Editing a Minibinder Against a Streptomyces DUF4351 Protein

The target is a DUF4351 domain-containing protein from Streptomyces, and this sequence may represent one domain of it: MAIQYFWRHPLAEQVREEGRRQGLEQARKQGLVEGWKEMIPRILEWRGIPVPDSVRERVLACEDLDRLEVWAQRAVHATDAAELFAGE

The binding site is helical and mixes glycines and hydrophobic side chains, including tryptophans, with charged residues. The starting design is a 94-residue minibinder: DEDEDEDEDLKKLRTINRELLDAVEEMLDEDDDSGGDPTDTRILKEMRDYLKRFDSNIDAYLNNPEGIGSFLGIFRALRLFLRFLRRRRRRRRR

Every structure and binding outcome here is a computational prediction, not a measurement. Each design is built on and compared with the template, meaning the best design so far, and its edits carry forward only if it improves on that template. Edits always refer to the binder.

Q: Is E46D+M47R+E66M a neutral change as far as binding goes?

A: No, it is predicted to be highly detrimental. In the template, binder E46 and M47 in helix 2 rest against target W46, and binder E66 in helix 3 meets target A27. The edited binder cannot be placed reliably, so its contacts are unknown. Charged arginine may suit the tryptophan ring less well than methionine does, but that edit is not tested alone.

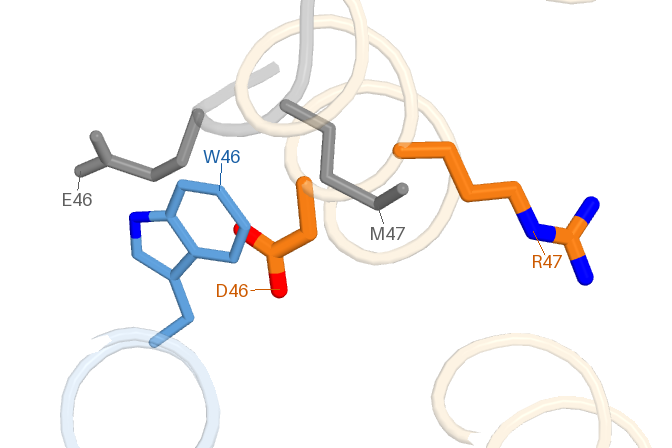
M47R+E46D overlaid on the template's pose near target W46, with old side chains gray, new ones orange and target residues blue. Dashes in these pictures mark polar contacts in a single prediction; the description keeps to bonds found in a majority of the models.

Q: Does E2D+E46L+I74L+L80F leave binding unchanged?

A: No, predicted binding drops sharply. Binder L46 and L74 keep their predecessors' partners, but the shorter D2 in helix 1 loses target R21 and L24. In helix 3, binder L80 lies against target A72, Q73 and V76, whereas F80 reaches only Q73, suggesting that the ring fits poorly. The binder also loses its D9 salt bridge to target R28 and its P65 and E66 contacts with target A27.

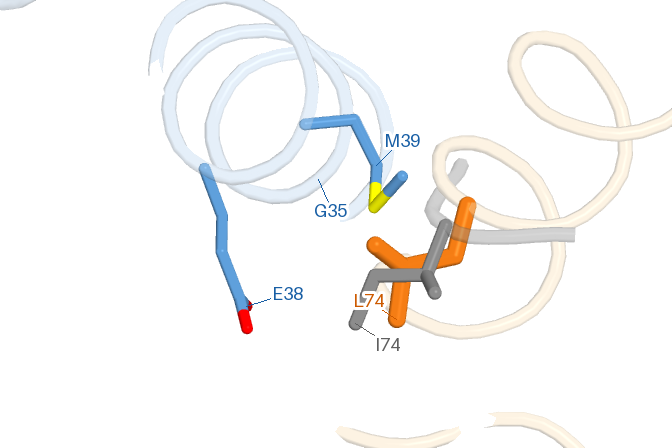
I74L beside target G35, E38 and M39.

Q: Does L72T+A77V+L80T make this a better binder?

A: No, it is predicted to be a much worse one, with no dependable bound structure. In the template's helix 3, L72 grazes target L32, A77 nestles against target W36 and M39, and L80 covers the patch around target A72. All the replacements are beta-branched, which might weaken the helix, and the threonines also offer less hydrophobic surface.

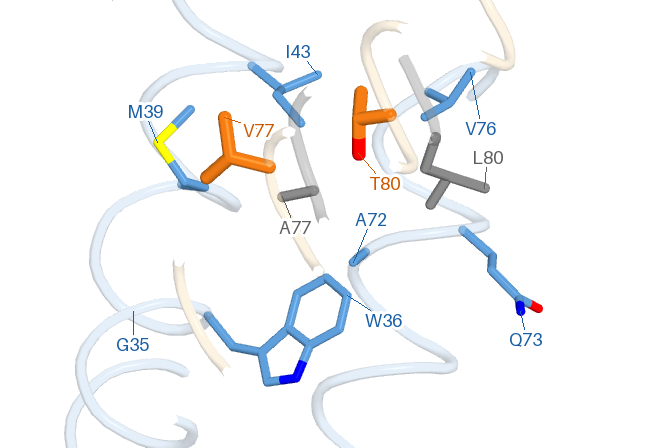
A77V+L80T overlaid on the template's pose, near target W36, M39, A72, Q73 and V76.

Q: Should I worry about what D9E+S70L+A77N does to binding?

A: No, predicted binding stays about the same, so the template stands. Binder E9 preserves the salt bridge to target R28. Binder L70 gives up serine's additional hydrogen bond to target G31, but keeps the bond between their backbones and adds contact with target E34. Binder N77 retains target M39 while losing W36. These changes may be minor, or they may offset one another.

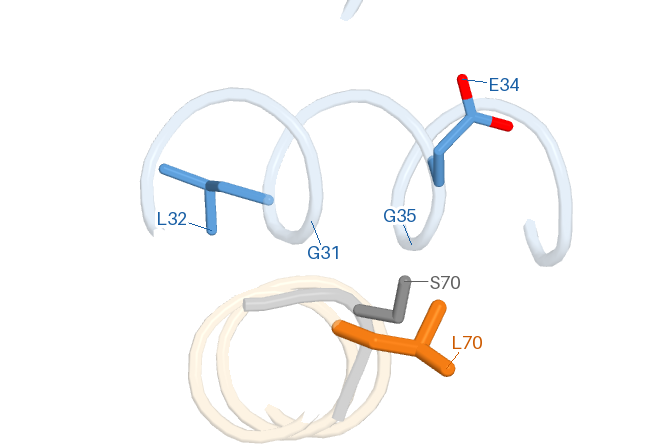
S70L beside target G31, L32, E34 and G35.

Q: Is D5Q+E46I+G73Q neutral for binding?

A: No, the prediction is far worse, and no clear binding arrangement emerges. In the template, D5 has no lasting partner, E46 leans on target W46, and G73 skims target L32, G35 and W36. Glycine may let helix 3 approach closely where glutamine would crowd the target, though the other edits could contribute.

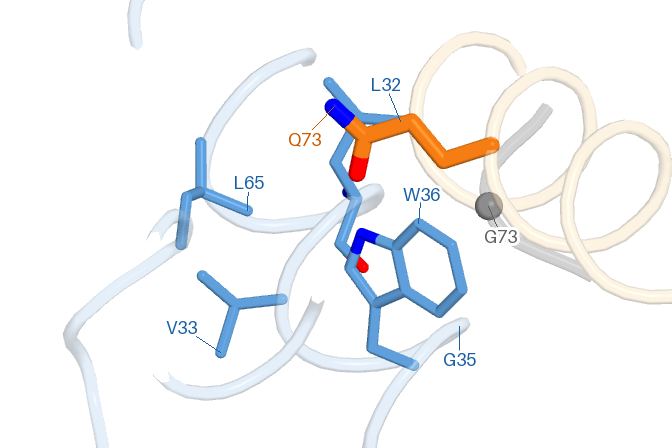
G73Q overlaid on the template's pose, near target L32, G35 and W36.

Q: Does binding stay the same with A77S+L78M+L80E?

A: No, it is expected to fall steeply. These helix 3 positions form a nonpolar face in the template, with binder L78 against target M39 and W46. The new contacts cannot be trusted, but burying a hydroxyl at binder position 77 and a charge at 80 would plausibly be costly, since both groups prefer water.

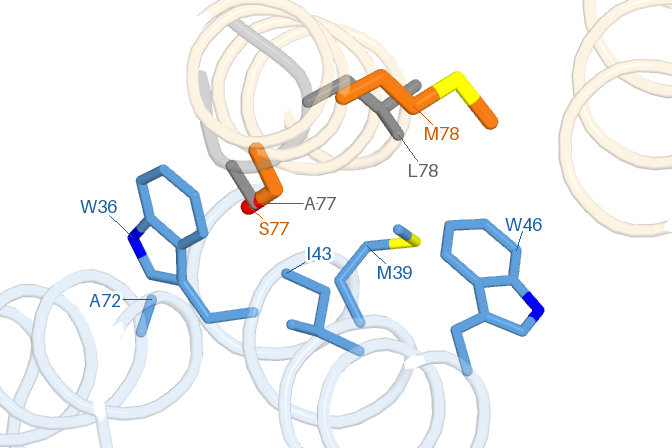
A77S+L78M with target W36, M39, I43 and W46.

Q: Does L72V+I74T+F81Y improve the binder?

A: No, it gives a far worse predicted binder whose placement is uncertain. Binder L72 is peripheral in the template, but I74 covers target G35, E38 and M39, and binder F81 sits among target I43, W46, R47 and V76. Threonine and tyrosine each bring a hydroxyl to these positions, perhaps without a partner to satisfy it.

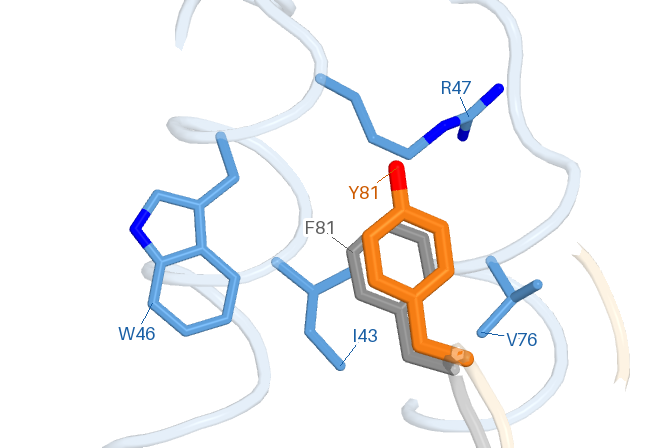
F81Y with target I43, W46, R47 and V76.

Q: Is M47K+S70K+A77L a reason to worry about binding?

A: Yes, binding is predicted to worsen greatly, and no convincing complex forms in the model. The template's M47 meets target W46, its S70 bonds to target G31, and its A77 fits against target W36 and M39. Charge at binder position 47 or extra bulk at 77 could be responsible, but neither can be separated from S70K.

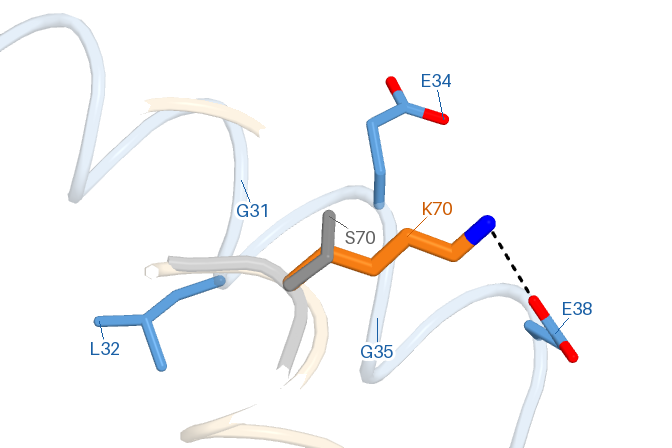
S70K with target G31, E34, G35 and E38.

Q: Is T15R+D40E+R76G+F84Y a neutral change for binding?

A: No, it is predicted to be beneficial, and this design becomes the template. Binder positions 15 in helix 1 and 40 in helix 2 have no stable target contact before or after. In helix 3, R76 presses on target W36, while G76 only brushes it. Binder Y84 keeps phenylalanine's contacts with target V76 and H77, and binder D9 loses its salt bridge. These contacts do not explain the gain.

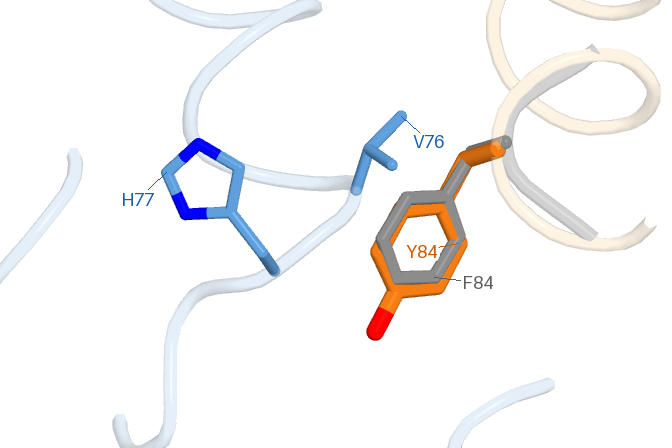
F84Y beside target V76 and H77.

Q: Does R42G+I43V+L80A+F81N leave binding unchanged?

A: No, computed binding goes far down, leaving the interface unresolved. In the new template, binder R42 hydrogen-bonds to the backbone of target W46, and binder I43 touches target W46 and R47. Binder L80 now meets target W36, A72 and Q73. Shrinking it while making binder F81 small and polar probably strips away much of the hydrophobic contact.

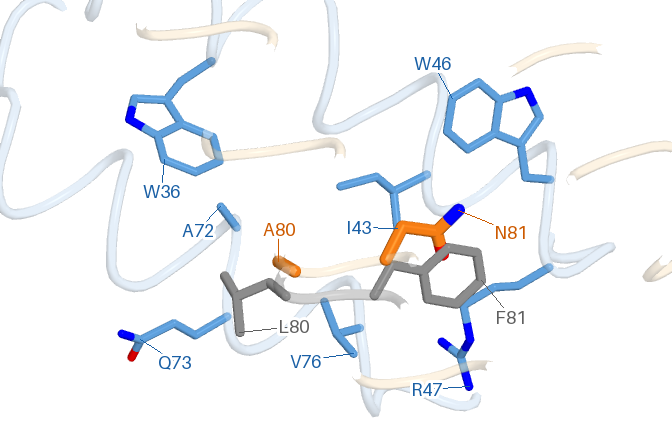
F81N+L80A with target W36, I43, W46, R47, A72 and V76.

Q: Does Y50Q+P65F+A77P+L80R make this a better binder?

A: No, a much worse one is predicted, and it cannot be positioned with confidence. The template's Y50, in helix 2, hydrogen-bonds to target E38 and lies against target M39, R42 and W46. Its P65 meets target L24, A27 and R28. Changing either could matter, although proline at 77 may also distort helix 3, and arginine at 80 puts a charge on its nonpolar face.

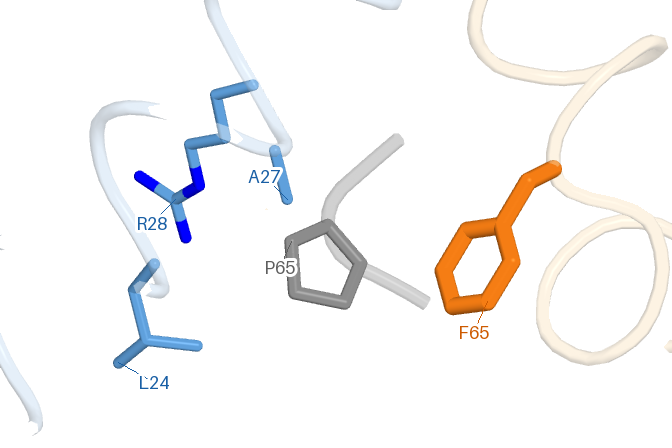
P65F overlaid on the template's pose, near target L24, A27 and R28.

Q: Should I worry about binding after R42P+Y50A+I68A+L78Q?

A: Yes, a large loss is predicted, with no reliable new contacts to inspect. Binder I68 only grazes target R28 in the template, but binder Y50 and L78 both cover target M39 and W46. Alanine and glutamine may leave that hydrophobic patch poorly covered, while proline replaces a hydrogen-bonding arginine and could disturb helix 2.

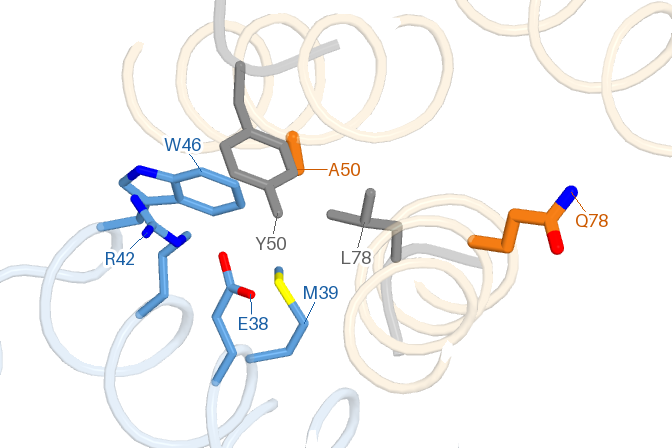
Y50A+L78Q overlaid on the template's pose, near target E38, M39, R42 and W46.

Q: Is E46Q+I68Y+I74L+F81I neutral as far as binding goes?

A: No, it is strongly detrimental in the prediction. Binder Q46 still meets target W46, binder Y68 settles against target R28, and binder L74 adds target E38 to G35 and M39. Even the binder's D9 salt bridge returns. However, binder I81 loses target W46 and R47 and only skims target I43 and V76. Losing the aromatic ring's fit may outweigh the added contacts.

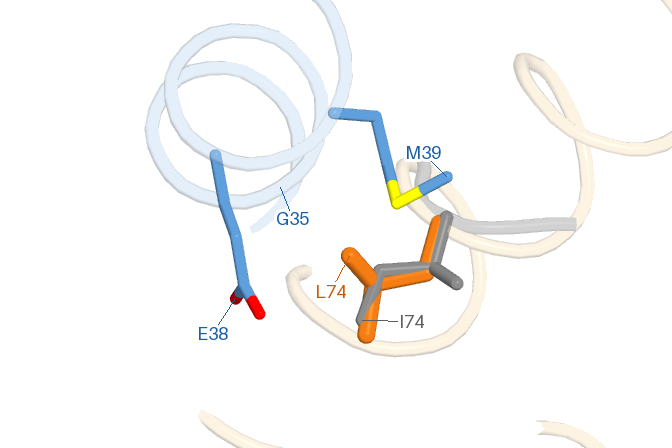
I74L with target G35, E38 and M39.

Q: Does R42Y+E46V+Y84F leave binding where it is?

A: No, predicted binding goes down. Binder Y42 loses arginine's hydrogen bond and scarcely reaches target W46, although binder V46 stays against it. Restored binder F84 still contacts target V76 and H77. Binder D9 regains its salt bridge, and binder R53 is no longer close to the like charge of target R42. The decline would fit a preference for tyrosine at 84, but the helix 2 edits could equally account for it.

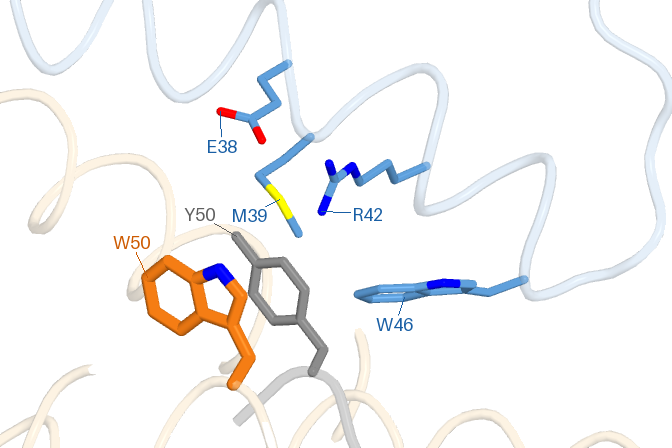
Y50W with target E38, M39, R42 and W46.

That comparison concerns the edges of the interface, whereas the design made just before it, from the same template, edits both helix 2 and the aromatic position 81.

Q: Does I43S+Y50W+F81K make this a better binder?

A: No, it is predicted to be far worse, with no trustworthy placement. Serine removes the hydrophobic side chain that binder I43 sets against target W46 and R47, and tryptophan enlarges binder Y50. Lysine replaces the ring of binder F81 with a flexible, charged chain, which seems a poor match for target I43, W46 and V76.

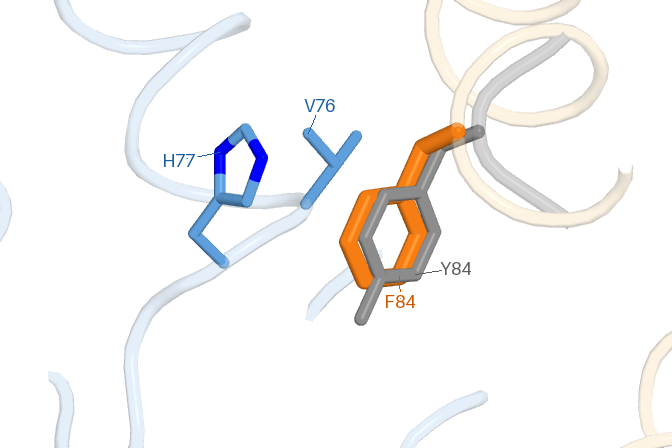
Y84F beside target V76 and H77.

Q: Should I worry about what R42L+I43V+P65L+S70R does to binding?

A: No, modelled binding is about the same, and the template stays. Binder L42 has no lasting contact, binder V43 keeps only target W46, and binder L65 keeps target L24 and R28 but not A27. Binder Y50 loses target E38, M39 and R42. In possible compensation, binder R70 and D9 form salt bridges with target E38 and R28 respectively, binder E46 hydrogen-bonds to target W46, and binder Y84 reaches target R47.

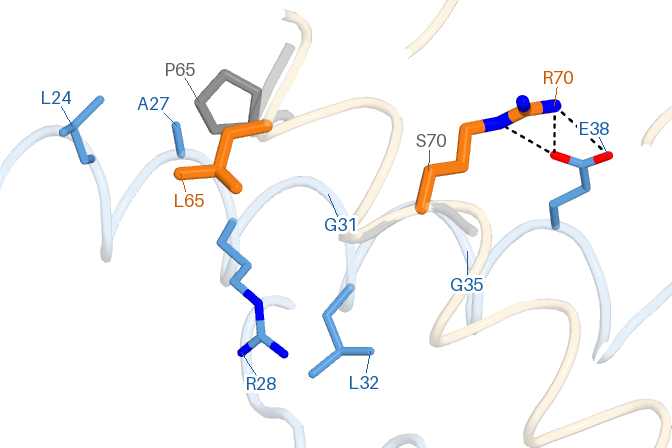
S70R+P65L with target L24, A27, R28, G31 and E38.

Q: Is E2R+I43F+L80M a neutral change for binding?

A: No, it is predicted to be very detrimental. Binder position 2 has no stable partner either way, and binder M80 keeps leucine's partners. Binder F43 holds target W46 but loses R47. Nearby, the binder loses its R42 hydrogen bond, its E46 contact with target W46 and its Y50 contact with target M39, although its D9 salt bridge returns. The larger ring may displace helix 2.

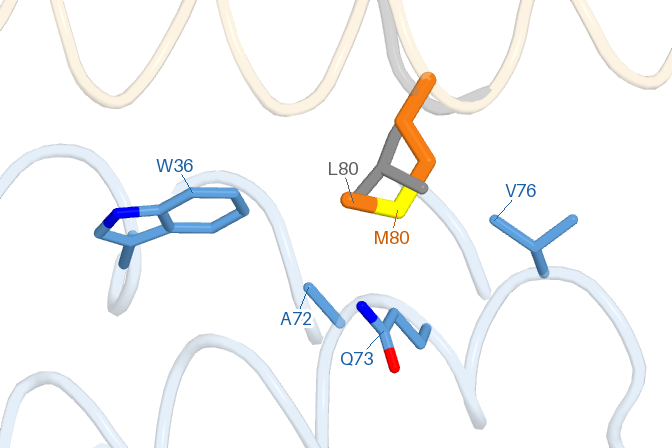
L80M with target W36, A72, Q73 and V76.

Q: Does A23G+I43V+Y50F leave binding unchanged?

A: No, predicted binding goes up, and this design becomes the template. Binder position 23 in helix 1 has no stable contact either way, binder V43 keeps target W46 but not R47, and binder F50 loses all of tyrosine's steady contacts. The binder's R42 hydrogen bond and its F81 contact with target V76 also go. Meanwhile, binder E46 hydrogen-bonds to target W46, binder E2 reaches target L24, binder D9 pairs with target R28, and binder R53 no longer sits near target R42. A favorable resettling is plausible, but no single edit can be credited.

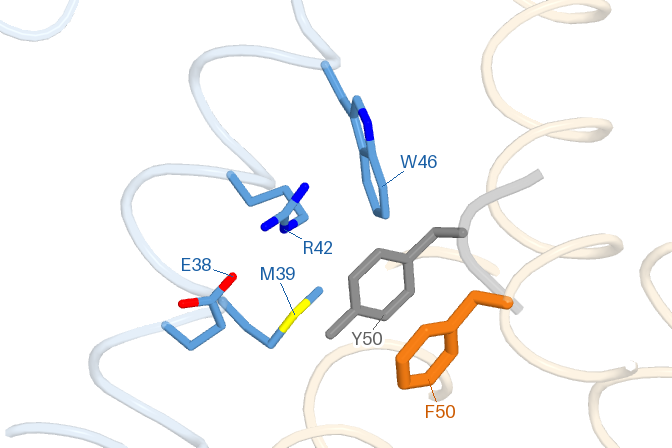
Y50F with target E38, M39, R42 and W46.

The best design overall carries T15R+D40E+R76G+F84Y and A23G+I43V+Y50F, and its interface is confidently predicted: DEDEDEDEDLKKLRRINRELLDGVEEMLDEDDDSGGDPTETRVLKEMRDFLKRFDSNIDAYLNNPEGIGSFLGIFGALRLFLRYLRRRRRRRRR

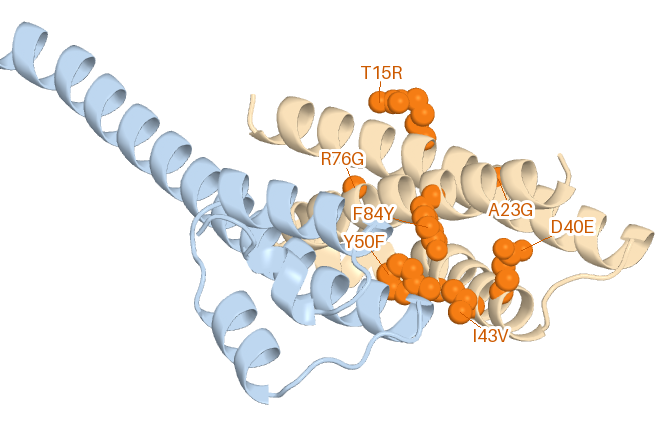
The whole final complex, with the target pale blue, the binder pale orange and side chains that differ from the start as orange spheres.

The predictions favor a binder whose helix 3 carries the interface. Its G69 and S70 form backbone hydrogen bonds with target L32 and G31. Its hydrophobic I74, L78 and L80, small A77 and aromatic F81 cover target W36, M39, I43, W46 and A72, and its Y84 hydrogen-bonds to target R47. From helix 2, nonpolar V43 and M47 and hydrogen-bonding E46 surround target W46, while acidic E2 and D9 in helix 1 pair with target R20 and R28.

Because edits come in groups, advice about single positions is tentative. The predictions leave room for leucine or arginine at binder position 70 and asparagine at 77, and they do not require the contacts of binder Y50. They favor keeping binder M47, G73, I74, L78, L80 and F81, and avoiding new prolines within helices or new charges on the hydrophobic face.